The starting design is an antibody Fv set against the helices and loops of a DUF1858 domain-containing protein from Anaerolineales.

Target: MIQPTITSEMTVFDVLDQVPGAIELFQQHGVNPTGECAFFTRQIRLKDTPERCHVVDLDKLILKLNVAIHEKDVADK

Starting design: VH: QVQLKESGPGLVAPSQSLSITCTVSGFSLTSSVMSWIRQPPGKGLEWLGVISGSGFIIYNSAFLSRLSISKDNSKSQVFLKMNSLQTDDTAIYYCVRPKGTSLGVWGAGTTVTVSS VL: DVLMTQTPLSLPVSLGDQASISCRSSQSLLYVRGIYLLEWYLQKPGQSPQLLIYKASNRASGVPDRFSGSGSGTDFTLKINRVEAEDLGLYYCFQSAYPPFTFGGGTKLEIK

Co-folded model of the target and the binder:
């Protein structure tokens, strides 16, 4: 069983900082993390984003984030 | 049209509590962030805290022990409560509706004077 | 807490002069992807503050193009190309990169 790099316990800011293209991925899921939610991204975890930042389909977003960070890891090798 | 109106006690004795109500119109509190900011006389601006549409709150840590922010979505009201007032809490208190990352629409403010 | 240091405290000018106000933060205001969460506000006497510049360099809607913001990291500047009487008042920088969000101490732009 492969542990995902990006988990629902991570803060939104940590994800934005680590994952290439994360801003666009959040936007595809209903929120602009450089807009109004930016006040909270250091405090809010991914698991809280459907309620607090109106993220649509969080499970799919996490999958996309893990794909994106995996592609970065391969390119860095 | 977005409007914000603060209503507060005006004069308060030291050691007492402050309660300020911000009544809003032109938007829903369930979908908007609200912030509180104050300005002591002849001094700069001081951010107090922010409450999200869903009710998540971040306070300025300098006030954490004595500050409470809450809201009533059905009444379109946001509340500020501050305990243990001292004379240096004298200020104009503003409610603010942020837009994006900026402090967007400001109320006119309400002056609170803490004096015996 | 992020300390925001504004200079000068008072800036006397003649109308038509260029004015420059500095804001320095105690740590980088970088948020993500080159976005700096640094803003400039003008407070005219008896009024609430009004937004001039957001994300370090973007003019807010309705702000004249004589206002410009620049900077990165910890060092930011507001410039007014040709000062007009309506530009007089108190200028504040503000950061929303790190809670608690903090303002600079203010700069009074006044006629000399």

The heavy chain gathers around target Phe40, both chains meet target Phe39, and light CDR-L1 reaches across to target Phe13, Leu16 and Glu24. Numbering is sequential along each chain, and binder residues are marked heavy or light. All structures and changes in binding are computed, not measured. Each mutant is compared with the parent sequence, the best design up to that point.

## Heavy Val33Leu

Q: Does heavy Val33Leu improve binding to the target?

A: No, a large regression is predicted. The CDR-H1 valine packs against target Glu36 and Phe40, while the leucine mutant has no reliable pose. The longer side chain may crowd this spot.

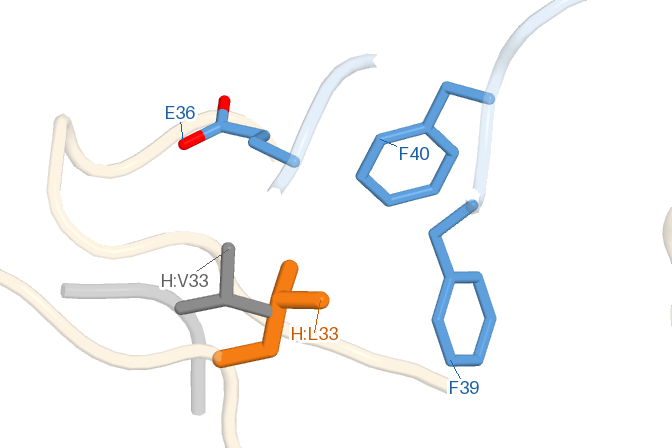
Heavy Val33Leu beside target Glu36, Phe39 and Phe40, with the old side chain gray, the new one orange and the target blue. Here and below, any dashes link polar atoms that lie close in one sampled model; the text counts only contacts that most of the models share.

## Light Tyr31Arg

Q: Would light Tyr31Arg strengthen the grip?

A: No, the modelled grip is far weaker. This CDR-L1 tyrosine rests on target Phe13, Thr34 and Ala38 and hydrogen-bonds to Thr41 and the Pro33 backbone. Flexible, charged arginine probably cannot replace that combination, and the placement becomes uncertain.

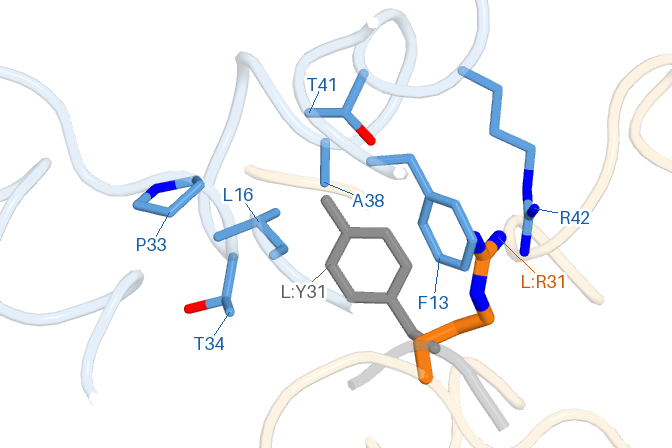
Light Tyr31Arg overlaid on the parent pose near target Phe13, Pro33 and Thr41.

## Heavy Ser52Phe

Q: Does heavy Ser52Phe sacrifice binding strength?

A: Yes, predicted strength falls sharply. The small CDR-H2 serine lies against target Phe40. With phenylalanine no dependable complex emerges, suggesting too little room for a ring.

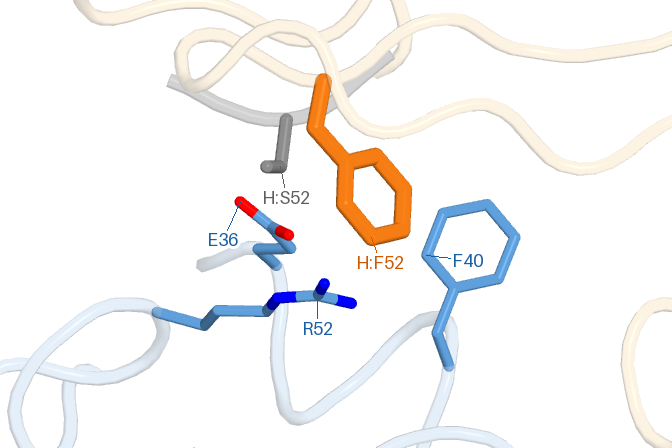
Heavy Ser52Phe near target Glu36, Phe40 and Arg52.

## Heavy Thr101Pro

Q: Is binding lost with heavy Thr101Pro?

A: No, predicted binding is preserved. The CDR-H3 threonine only grazes target Thr34, Gly35, Ala38 and Phe39. Proline settles against Gly35 without a clear benefit, so the parent sequence stays.

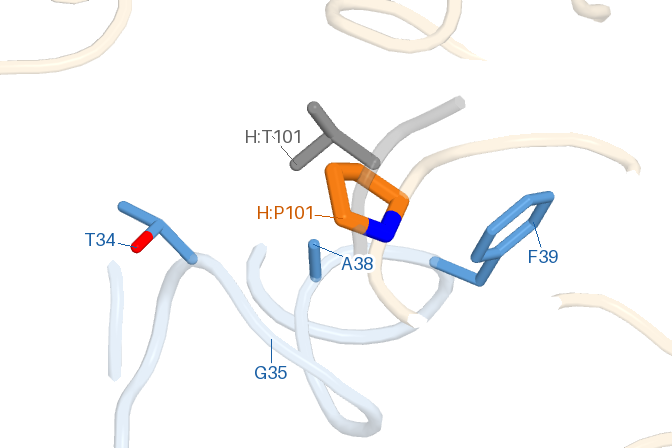
Heavy Thr101Pro near target Thr34, Gly35, Ala38 and Phe39.

## Heavy Phe56Leu + light Arg33Pro

Q: Is heavy Phe56Leu + light Arg33Pro an improvement?

A: No, it is a large predicted regression. Heavy Phe56 in CDR-H2 covers target Phe40, Gln43, Ile44 and Arg52. Light Arg33 in CDR-L1 leans on target Ile23 and forms a salt bridge with Glu24. The mutant, with no trustworthy pose, gives up both ring and charge, and either loss could be responsible.

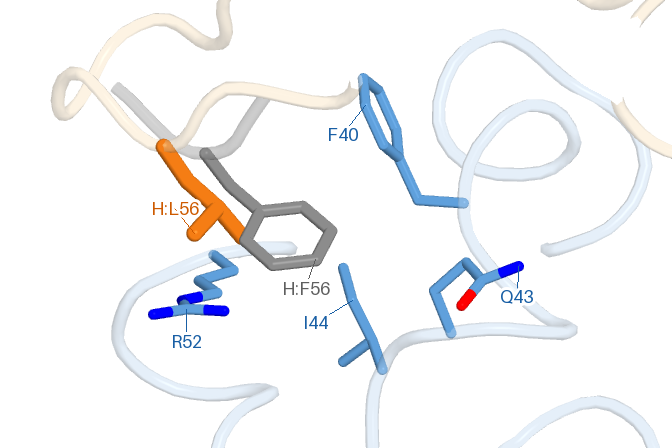
Heavy Phe56Leu overlaid on the parent pose near target Phe40, Gln43, Ile44 and Arg52.

## Light Tyr31Leu

Q: Would light Tyr31Leu tighten the hold on the target?

A: No, the computed hold is much weaker and the pose unresolved. Leucine offers neither tyrosine's ring for target Phe13 nor its hydroxyl for hydrogen bonding. Hydrophobicity alone appears insufficient.

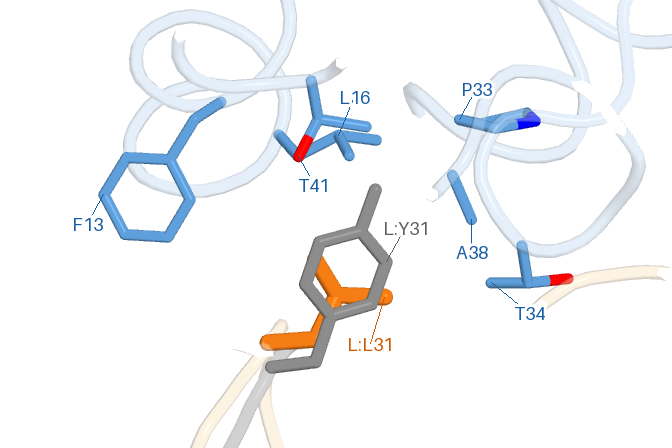
Light Tyr31Leu near target Phe13, Pro33 and Thr41.

## Heavy Ile58Phe

Q: Does heavy Ile58Phe cost binding strength?

A: Yes, the predicted cost is large. The CDR-H2 isoleucine fits against target Phe40 and Gln43, whereas the mutant cannot be placed reliably. Extra bulk beside Phe40 is again a plausible cause.

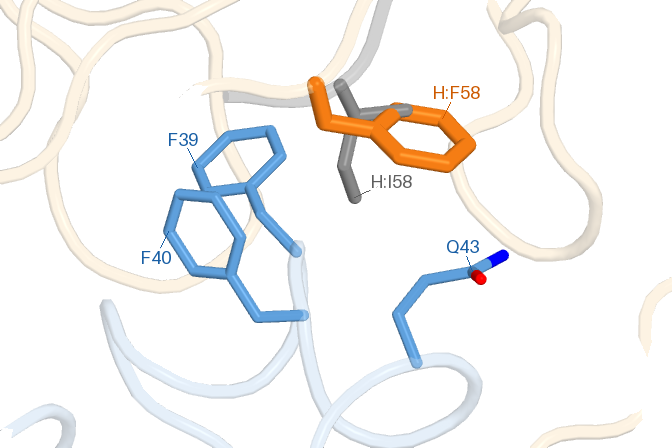
Heavy Ile58Phe overlaid on the parent pose near target Phe39, Phe40 and Gln43.

## Heavy Gly100Ser + light Tyr31Arg

Q: Is binding lost with heavy Gly100Ser + light Tyr31Arg?

A: Yes, modelled binding declines steeply, leaving no convincing pose. Heavy Gly100 in CDR-H3 merely brushes target Gly35, Glu36 and Phe39. Light Tyr31Arg does comparable damage alone, so this says little about serine except that it brings no rescue.

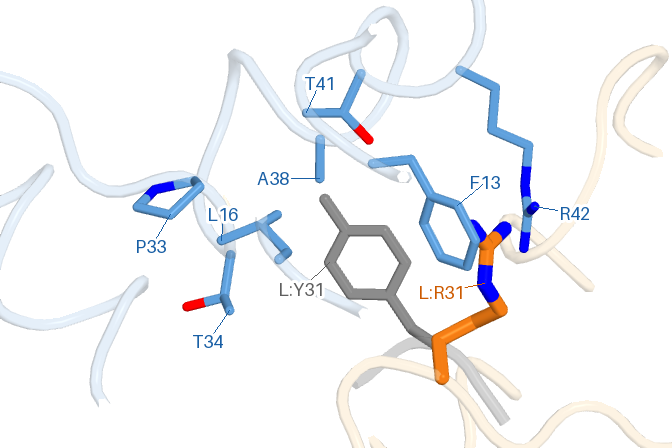
Light Tyr31Arg from the double mutant, overlaid on the parent pose near target Phe13, Pro33 and Thr41.

## Heavy Pro98Arg + Gly100Arg

Q: Does heavy Pro98Arg + Gly100Arg improve binding?

A: No, the prediction is far worse, with the docking uncertain. Heavy Pro98 packs on target Phe39, close to the lightly engaged heavy Gly100. Two long, charged side chains may crowd this surface or reshape CDR-H3, but their effects cannot be separated.

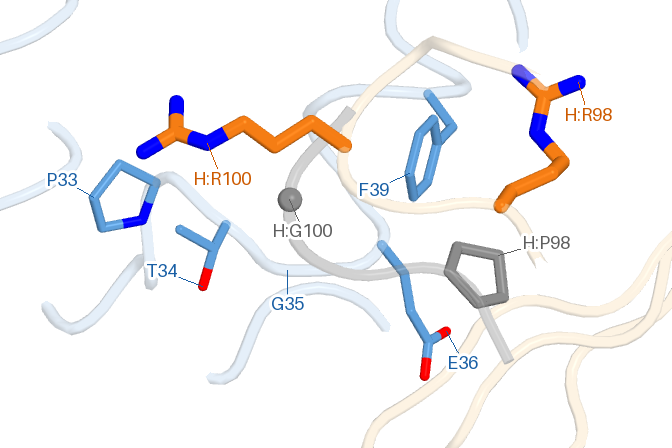
Heavy Pro98Arg + Gly100Arg near target Gly35, Glu36 and Phe39.

## Light Pro99Trp

Q: Would light Pro99Trp strengthen the grip?

A: No, the expected grip weakens greatly, and no firm pose is found. This CDR-L3 proline makes only glancing contact with target Phe39, Arg42 and Gln43. It may instead hold the loop's shape, or tryptophan may simply be too large.

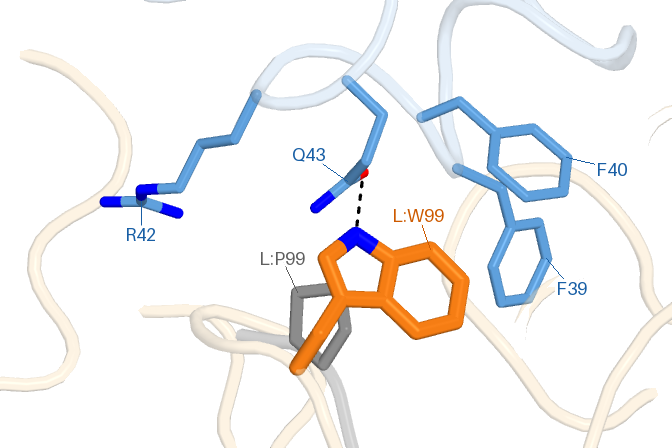
Light Pro99Trp near target Phe39, Arg42 and Gln43.

## Light Ile35Asn + Ser96His

Q: Does light Ile35Asn + Ser96His sacrifice binding strength?

A: Yes, predicted strength drops, and the pose is doubtful. Light Ile35 in CDR-L1 packs on target Thr34, and light Ser96 in CDR-L3 on target Phe39. Added polarity at the first site or bulk at the second could explain it.

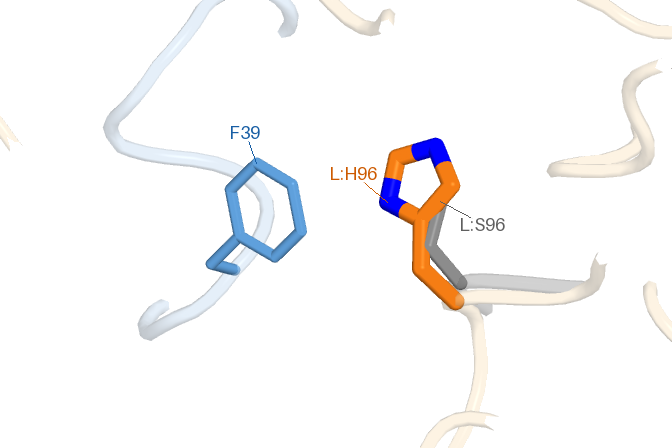
Light Ser96His beside target Phe39.

## Heavy Ser102Ala

Q: Is binding lost with heavy Ser102Ala?

A: No, predicted binding is gained, and this mutant becomes the parent sequence. The CDR-H3 serine scarcely reaches target Phe39, and alanine makes no lasting contact. Neighbouring heavy Thr101 now packs on target Ala38, so the benefit may come indirectly through loop shape.

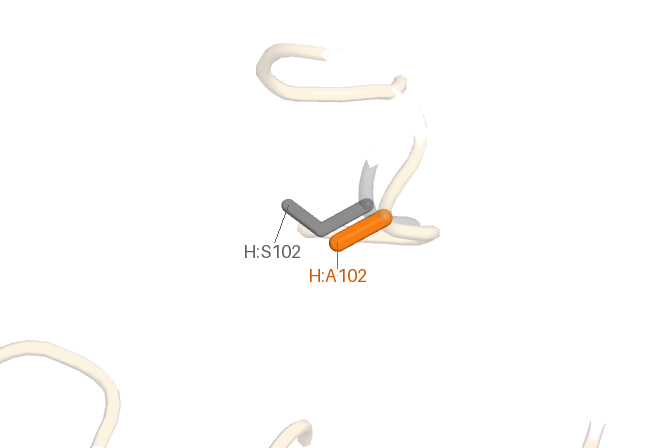
Heavy Ser102Ala, with no target residue close enough to draw.

## Light Tyr98Ile

Q: Is light Tyr98Ile an improvement?

A: No, computed binding is neither better nor worse, and tyrosine is kept. Its ring in CDR-L3 lies against target Arg42, which isoleucine hardly touches. That packing seems dispensable in this parent sequence.

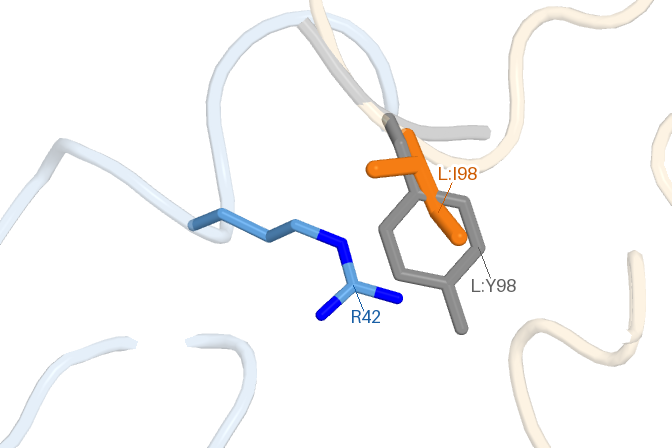
Light Tyr98Ile beside target Arg42.

## Heavy Ser52Asn + Lys99Gln

Q: Would heavy Ser52Asn + Lys99Gln strengthen the grip?

A: Yes, the predicted grip strengthens, and both substitutions are carried forward. Heavy Asn52 keeps the contact with target Phe40 and adds a hydrogen bond to the target Arg52 backbone. In CDR-H3, heavy Lys99 skims target Glu36, while glutamine has no steady contact. Light Ser96 gains packing on target Phe39, and heavy Thr101 leaves target Ala38. The new hydrogen bond is an attractive explanation, but neither substitution is tested alone.

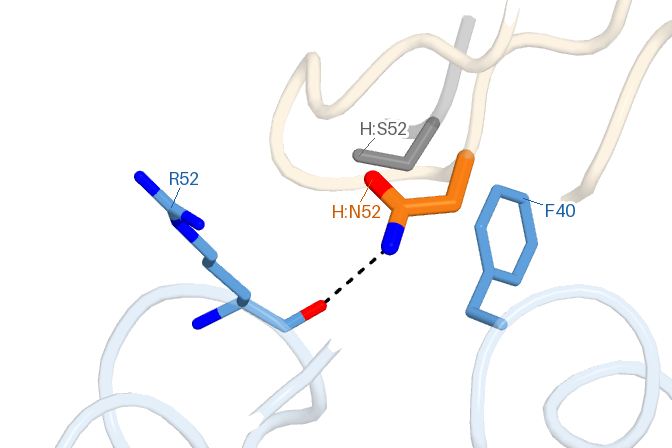
Heavy Ser52Asn beside target Phe40 and Arg52.

## Heavy Val50Ile

Q: Does heavy Val50Ile sacrifice binding strength?

A: No, modelled strength improves, giving a new parent sequence. The CDR-H2 valine packs on target Phe40, while isoleucine reaches both Phe39 and Phe40, probably filling spare space with its extra carbon. Light Tyr98 also gains a hydrogen bond to target Arg42, though heavy Val33 loses a contact with target Phe39.

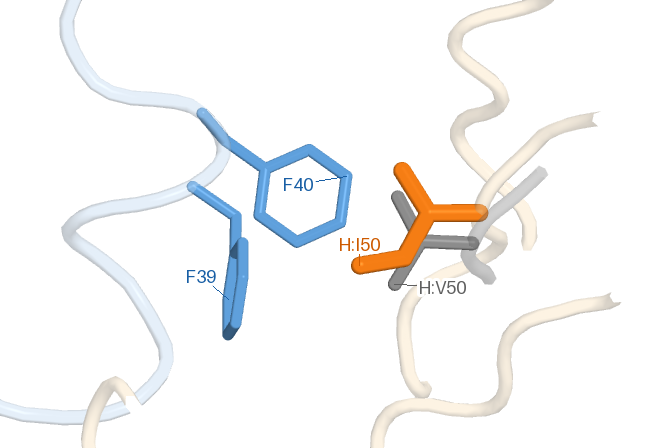
Heavy Val50Ile beside target Phe39 and Phe40.

## Heavy Gly100Asp

Q: Is binding lost with heavy Gly100Asp?

A: No, it is predicted to hold about level, and glycine stays. Aspartate brushes target Thr34 as well as Gly35, Glu36 and Phe39, and heavy Thr101 comes to rest on target Gly35. The position evidently tolerates a small side chain.

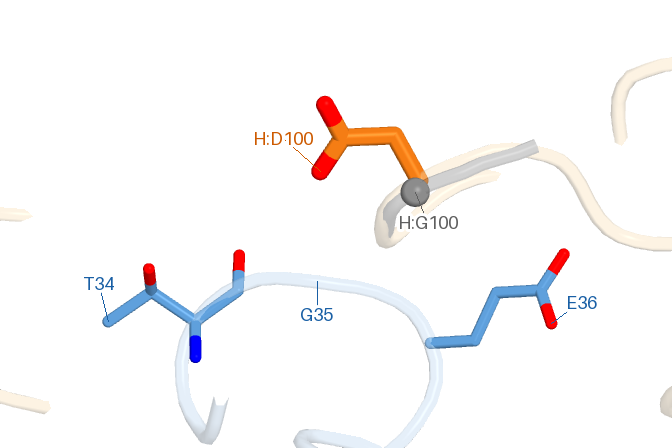
Heavy Gly100Asp near target Thr34, Gly35 and Glu36.

## Light Tyr31Phe

Q: Does light Tyr31Phe improve binding?

A: No, a regression is predicted, so tyrosine remains. Phenylalanine packs on target Phe13, Leu16, Thr34, Ala38 and Thr41, but the hydrogen bonds to Thr41 and the Pro33 backbone disappear. Since arginine and leucine suffer larger drops, both ring and hydroxyl appear to contribute.

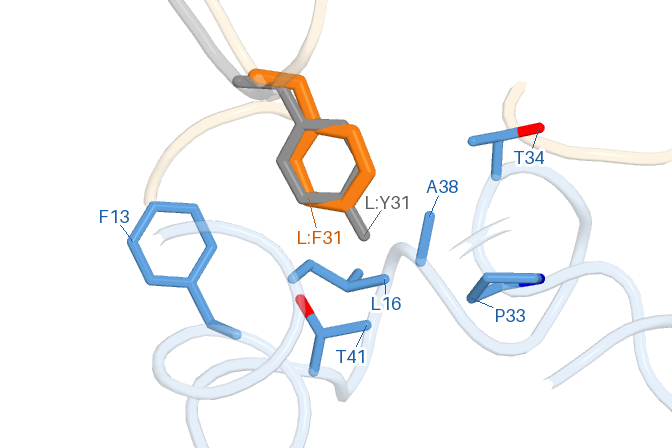
Light Tyr31Phe near target Phe13, Leu16, Pro33 and Thr41.

## What the target wants

The best design carries heavy Val50Ile + Ser52Asn + Lys99Gln + Ser102Ala. It has a confidently modelled interface and is predicted to bind far better than the starting design.

Final design: VH: QVQLKESGPGLVAPSQSLSITCTVSGFSLTSSVMSWIRQPPGKGLEWLGIINGSGFIIYNSAFLSRLSISKDNSKSQVFLKMNSLQTDDTAIYYCVRPQGTALGVWGAGTTVTVSS VL: DVLMTQTPLSLPVSLGDQASISCRSSQSLLYVRGIYLLEWYLQKPGQSPQLLIYKASNRASGVPDRFSGSGSGTDFTLKINRVEAEDLGLYYCFQSAYPPFTFGGGTKLEIK

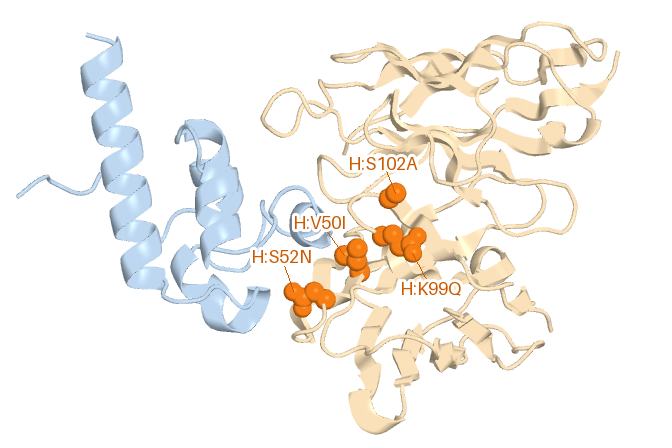
The final complex, with the target pale blue, the binder pale orange and the substituted side chains as orange spheres.

The predictions favor a close, mostly hydrophobic fit around target Phe39 and Phe40. Heavy Val33, Ile50, Phe56, Ile58 and Pro98 supply it, together with light Ser96 and Phe101. Beside this patch, small polar residues suit the target: heavy Asn52 hydrogen-bonds to its Arg52 backbone, and heavy Ser54 to its His54 and Glu51 backbone.

On the light chain, the predictions favor tyrosine at 31 for both packing and hydrogen bonding. The best design also keeps light Val32 against target Phe13 and Leu16, light Ile35 against target Thr34, light Arg33 paired with target Glu24, and light Ala97 and Tyr98 bonded to target Arg42, although their individual worth is less certain.

The changes to avoid, by these predictions, are leucine at heavy 33, phenylalanine at heavy 52 or 58, tryptophan at light 99, paired arginines at heavy 98 and 100, and loss of light Tyr31. The modelled gains come from modest substitutions in heavy CDR-H2 and CDR-H3 that leave the central packing intact.